Student: The target is an exosome protein from the Asgard group.

Target sequence: MSILRKVEIRAHALATEVPERVEEAILNLFPESVQKSITFNRSETEAHHGYRILILETKIKKKKHCQQTLVHLLEALSKSDKTFLMKSIRYRIDDRCKFYLRIDKQQAYLGRVELAKSSDMIRIQFDYINYTGCDPQEIIHIISDIMHKAES

Starting minibinder: NKFLEKKLSKEIDYYLENFDYEELAEYLNKKYGISKEETKEVGEKMFLSEQKIREELVEKVKKKLLQ

The predicted pose of the binder on its target:
Amino acid sequence: MSILRKVEIRAHALATEVPERVEEAILNLFPESVQKSITFNRSETEAHHGYRILILETKIKKKKHCQQTLVHLLEALSKSDKTFLMKSIRYRIDDRCKFYLRIDKQQAYLGRVELAKSSDMIRIQFDYINYTGCDPQEIIHIISDIMHKAES
Amino acid sequence: NKFLEKKLSKEIDYYLENFDYEELAEYLNKKYGISKEETKEVGEKMFLSEQKIREELVEKVKKKLLQ
């Protein structure tokens, strides 16, 4: 039986962006009850052309919050995004049972959950664990079941 | 070969975590001769797991080094 043990979230804030607004975009992706426990780590790098990249990260380690976040995000997707996610699901899960979603950063700031079409995105990694070993097909079935329920 | 793949994977993860695809493209171009367009094309595949992104880029580098 696979369970979510961790969710890792990362986004970049460019020099022209207000970092607090990018953090707000990330917060908008979580149920209100989960938002209370979110803290951000900020780190910074300088690209070779001299522009600066601020990296905003947070991690959710409470299994209940991880599950609530996954369900919340999947339920919030549009019908067309749900369809595309299901058609592409086998590409989003790796052989270490990590499931990847990339969400449109600007739309997240506006309170909408949309699959990203560009690098202007929030990267979300869901880490599944199973004591008997990783089975990516089990993860596909778990996500498919959540998506099927969300469609009704 | 295994050592090279491990090293490349770590380098790619470092750039994806701490920079962007523009910086990764520049790094792979300067160090391994991969065209920047090839790297950016992989980065546009928003549906890929990070493992699959790494695998695609590692294969491109391996092909370049075998020339």

Tutor: Every structure and binding outcome here is predicted from a model, not measured.

Student: The first step is K52V. What does the binder's K52 touch, and how does valine fare?

Tutor: K52 rests against target Y91 and hydrogen-bonds to the backbone of target I93. With valine, predicted affinity is lower. V52 makes no lasting contact, probably because it is too short. Elsewhere, binder M46 and F47 pick up target S119 and R92, while binder E17 and F19 lose target R10 and I53. The starting sequence remains the working design.

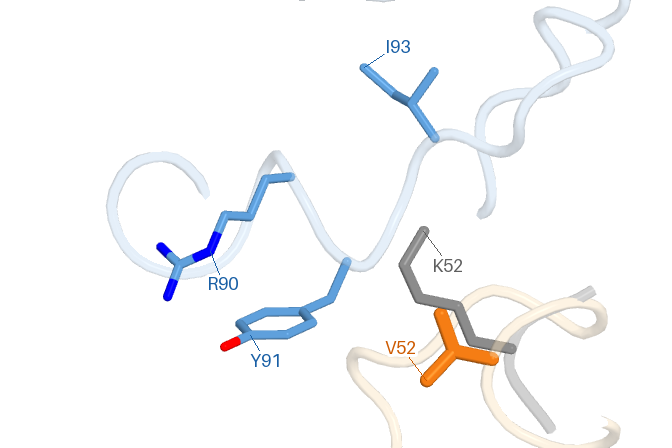
K52V beside target R90, Y91 and I93, with the old side chain gray, the new one orange and target residues blue. Only one of the repeated predictions is pictured each time, with dashes for its possible hydrogen bonds; the text goes by what most predictions agree on, which may be fewer bonds.

Student: What about Q51D, next door?

Tutor: Binder Q51 lies against target D94 and hydrogen-bonds to both the backbone and side chain of target D95. Predicted affinity decreases sharply. No reliable bound arrangement emerges, plausibly because aspartate cannot donate those bonds and brings negative charge toward two acidic residues.

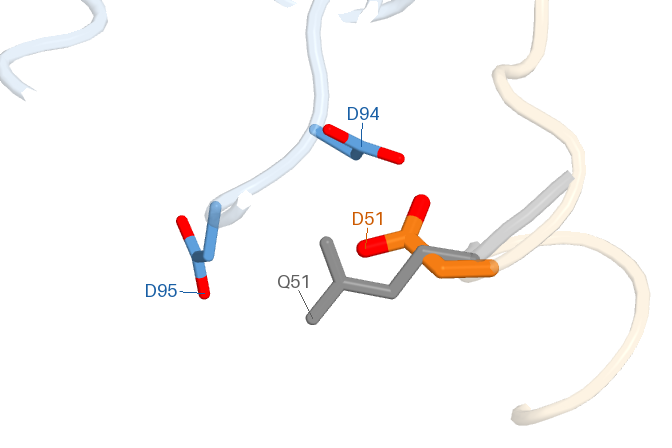
Q51D beside target D94 and D95.

Student: And Q51K, which offers the same target aspartates a positive charge?

Tutor: That too is expected to reduce affinity greatly, and the binder's placement becomes uncertain. Complementary charge is apparently not enough; the length and bonding geometry of glutamine may matter more.

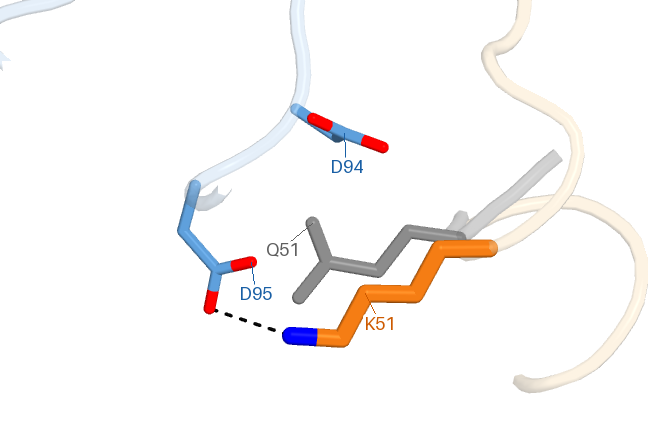
Q51K beside target D94 and D95.

Student: What happens with L48E, in the binder's preceding loop?

Tutor: L48 touches target Y91, and its backbone hydrogen-bonds to target R102. Predicted affinity is far lower with glutamate. There is no dependable pose to inspect, but burying a charge where leucine meets an aromatic ring is likely to be costly.

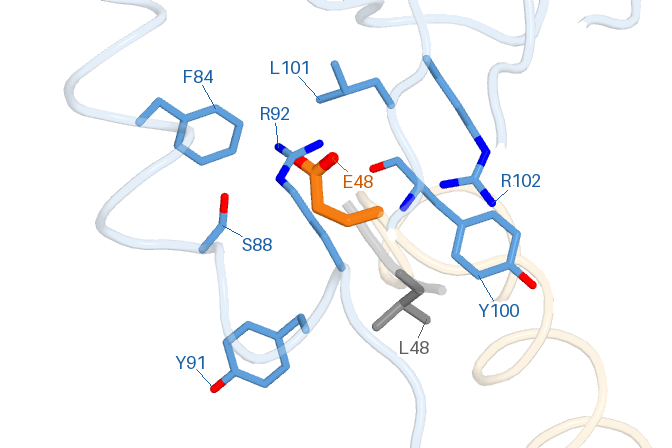
L48E, overlaid on the earlier design's pose, near target Y91, Y100 and R102.

Student: How does E23D fare, in the binder's second helix?

Tutor: E23 sits against target A47 and H48, hydrogen-bonding to that histidine's backbone and side chain. Predicted affinity decreases steeply, and the complex is no longer well defined. Aspartate keeps the charge but is one carbon shorter, so reach may matter.

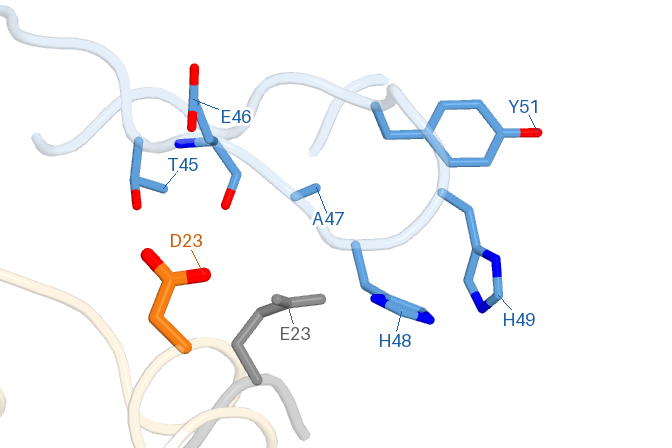
E23D near target A47 and H48.

Student: Suppose the same glutamate, facing target H48, reverses its charge through E23K?

Tutor: Again predicted affinity is much lower, with no trustworthy placement. Lysine is long but cannot accept hydrogen bonds, so this site may prefer glutamate's combination of length and chemistry.

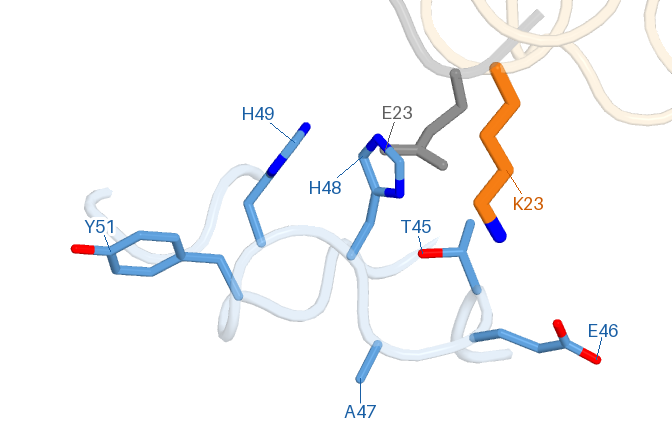
E23K near target A47 and H48.

Student: What does D20K do?

Tutor: D20, in a binder loop, hydrogen-bonds to target Y51. The change is expected to reduce affinity severely. The binder finds no clear position; perhaps a long, positive side chain fits this turn poorly.

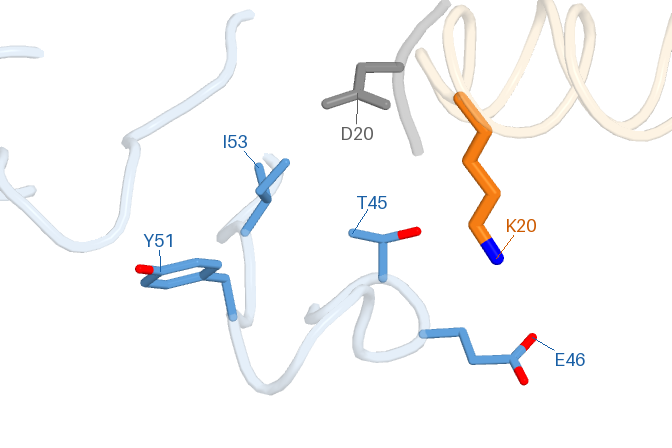
D20K near target Y51 and I53.

Student: Back at binder position 52, what about K52D?

Tutor: This replaces the lysine that meets target Y91 and I93, and predicted affinity is far lower. No convincing complex results. Aspartate presumably lacks both the long stem to lie along the ring and the amine to bond with the backbone.

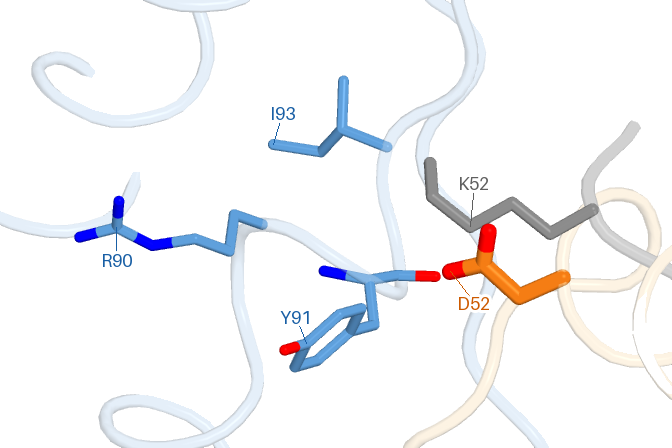
K52D beside target R90, Y91 and I93.

Student: And E22M?

Tutor: Binder E22 only grazes target Y51. Predicted affinity decreases. Methionine does settle against that tyrosine, but binder E17 and F19 lose their packing with target R10 and I53. Those losses may outweigh the local gain.

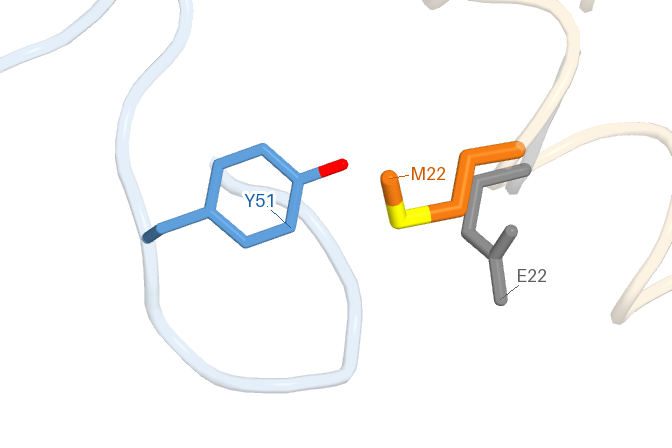
E22M beside target Y51.

Student: How does F47L turn out?

Tutor: Binder F47 leans on target Y91. With leucine, predicted affinity decreases greatly and the binding mode is unresolved. Both side chains are hydrophobic, which suggests that the ring's size or flat shape matters.

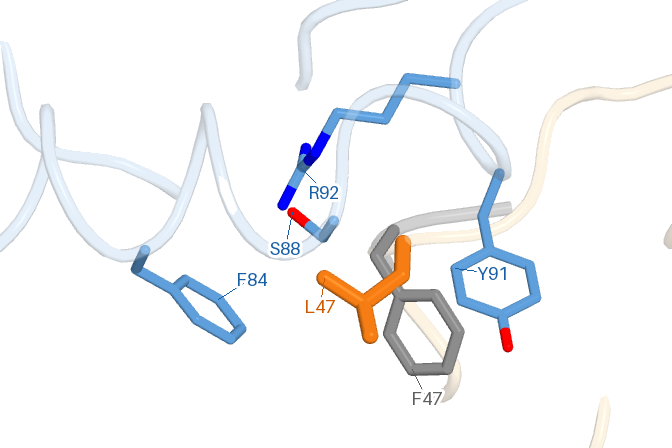
F47L near target F84, S88, Y91 and R92.

Student: What comes of D20G?

Tutor: It removes the binder side chain that bonds to target Y51. Predicted affinity is higher, and this becomes the working design. G20 just brushes target H12, the backbone of binder E17 gains a hydrogen bond to that histidine, and binder F47 reaches target F84. Meanwhile, binder E23 loses its packing with target A47 and both bonds to target H48. Glycine permits backbone angles that aspartate and lysine disfavor, so it may let the loop settle more comfortably.

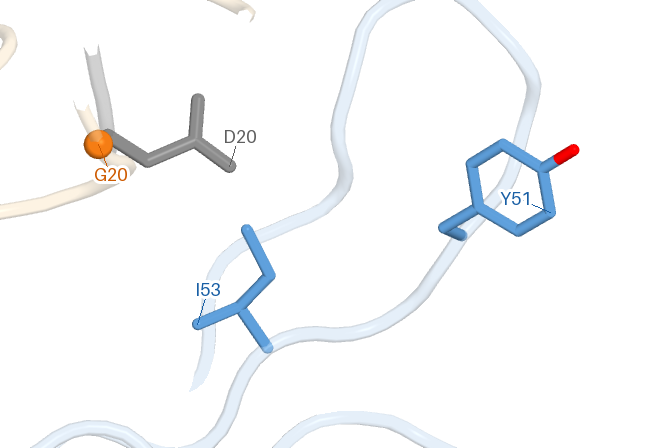
D20G near target Y51 and I53.

Student: With G20 carried forward, what does K52L do?

Tutor: Here binder K52 still lies along target Y91. Leucine is expected to reduce affinity markedly, and its contacts cannot be assigned reliably. Given valine and aspartate too, the position seems to need lysine's reach, its positive tip, or both.

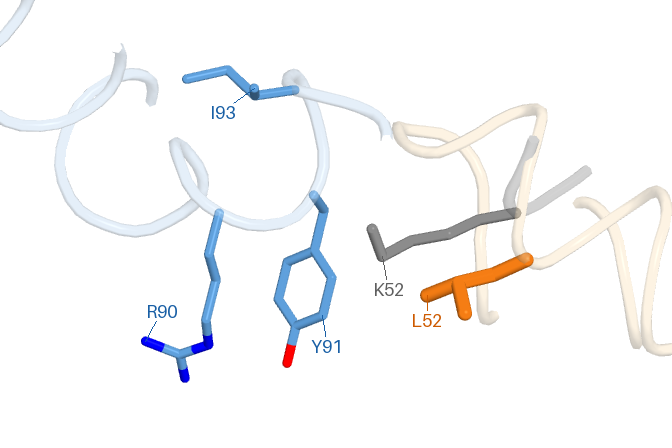
K52L beside target R90, Y91 and I93.

Student: And F47L in this background?

Tutor: Binder F47 now contacts target F84, Y91 and R92. Predicted affinity is again much lower, without a credible pose. Leucine probably cannot cover that surface as the ring does.

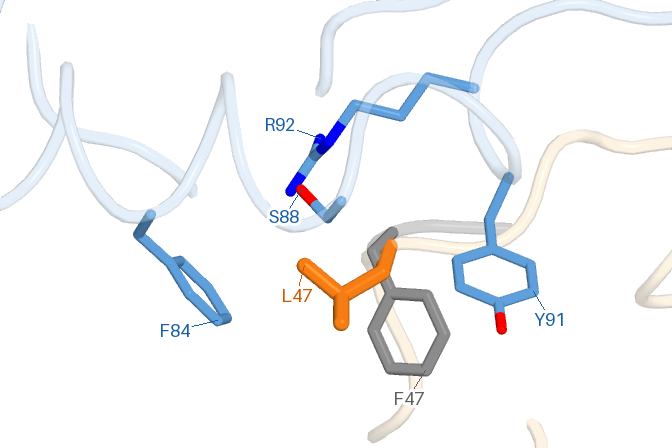
F47L near target F84, S88, Y91 and R92.

Student: The next step is E17K. What surrounds that residue?

Tutor: Binder E17 rests on target R10, bonds through its backbone to target H12, and sits near the like charge of target E57. Predicted affinity increases, so K17 joins G20 in the working design. Lysine keeps both contacts, although binder F47 loses target F84. The likely benefit is relief of the repulsion from target E57, even with an arginine close by.

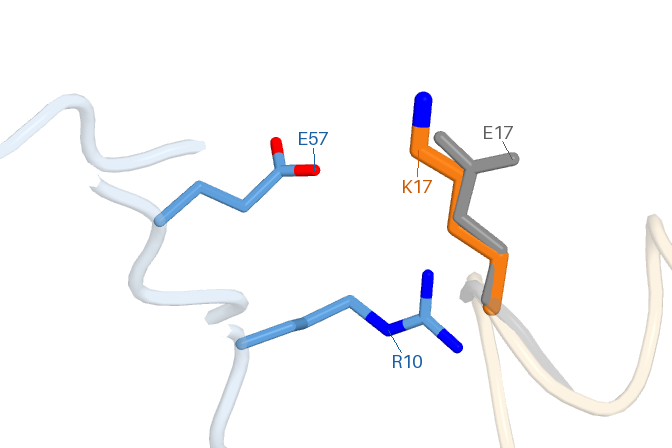
E17K beside target R10 and E57.

Student: What does E23K do on this working design?

Tutor: Binder E23 now only skims target A47, H48 and I53. Even so, predicted affinity decreases sharply, leaving the binder's position in doubt. Such faint contacts do not explain the result.

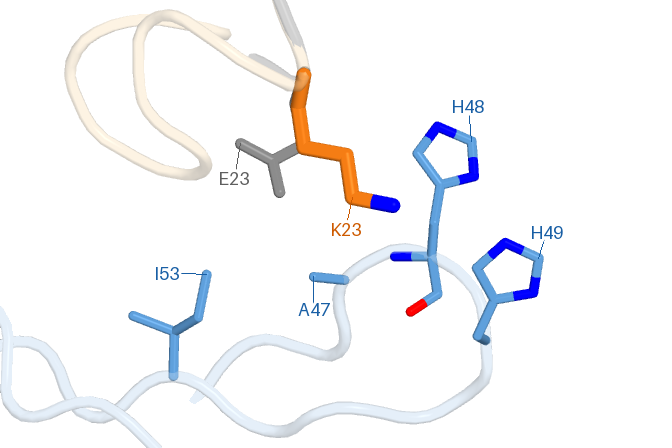
E23K, overlaid on the earlier design's pose, near target A47, H48 and I53.

Student: How about Q51I?

Tutor: Binder Q51 still touches target D94 and bonds to target D95. Predicted affinity is far lower, with no settled arrangement. Isoleucine's side chain cannot hydrogen-bond, so, like aspartate and lysine, it points to a need for glutamine's amide.

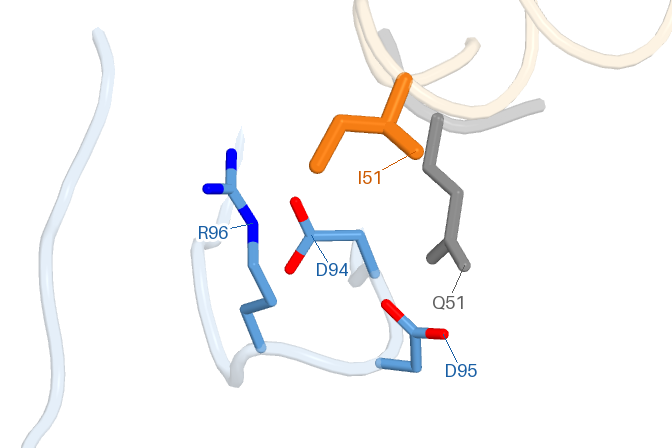
Q51I beside target D94, D95 and R96.

Student: And K17W?

Tutor: Binder K17 contacts target R10 and has the backbone bond to target H12. Tryptophan is expected to reduce affinity, so lysine stays. W17 keeps both interactions and spreads onto target I55, E57 and R123. However, binder N18 loses its backbone bond to target T45, and binder E50 its salt bridge to target R10. The bulky ring may disturb polar interactions worth more than the added packing.

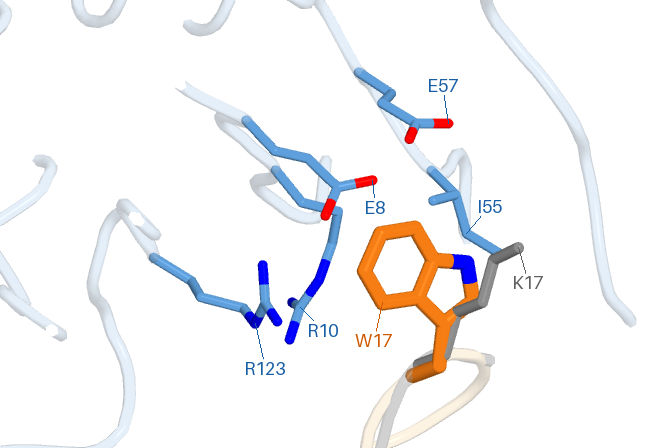
K17W near target R10, I55, E57 and R123.

Student: Which design is best overall?

Tutor: The one carrying D20G and E17K. Its predicted affinity is much higher than at the start, and its interface is modelled with confidence.

Final sequence: NKFLEKKLSKEIDYYLKNFGYEELAEYLNKKYGISKEETKEVGEKMFLSEQKIREELVEKVKKKLLQ

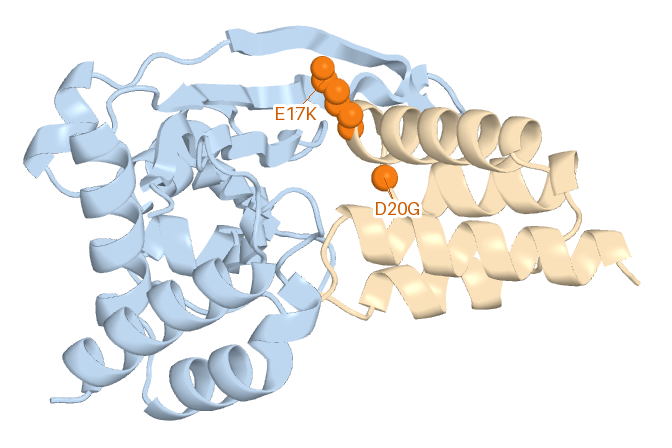
The final complex, with the target pale blue, the binder pale orange and side chains that differ from the start as orange spheres.

Student: So what does this target want from a binder?

Tutor: The predictions favor two contact regions. In the larger, binder residues 46 to 52, they favor aromatic F47, hydrophobic L48 and long, positive K52 around target Y91, with the amide of binder Q51 bonding to target D95. Binder M46 and S49 add backbone bonds to target R102 and Y91, and binder E50 forms salt bridges with target R10 and R123, though no step tests those three binder positions.

In the smaller, binder residues 17 to 19 bond through their backbone to target H12 and T45. Here the predictions favor lysine at binder position 17, near target E57, and glycine at 20, while keeping the binder's glutamates at 22 and 23 despite their light contact.

They disfavor acidic replacements at binder positions 48, 51 and 52, aliphatic ones at 47, 51 and 52, lysine at 20, 23 or 51, and extra packing that comes at the expense of neighboring interactions.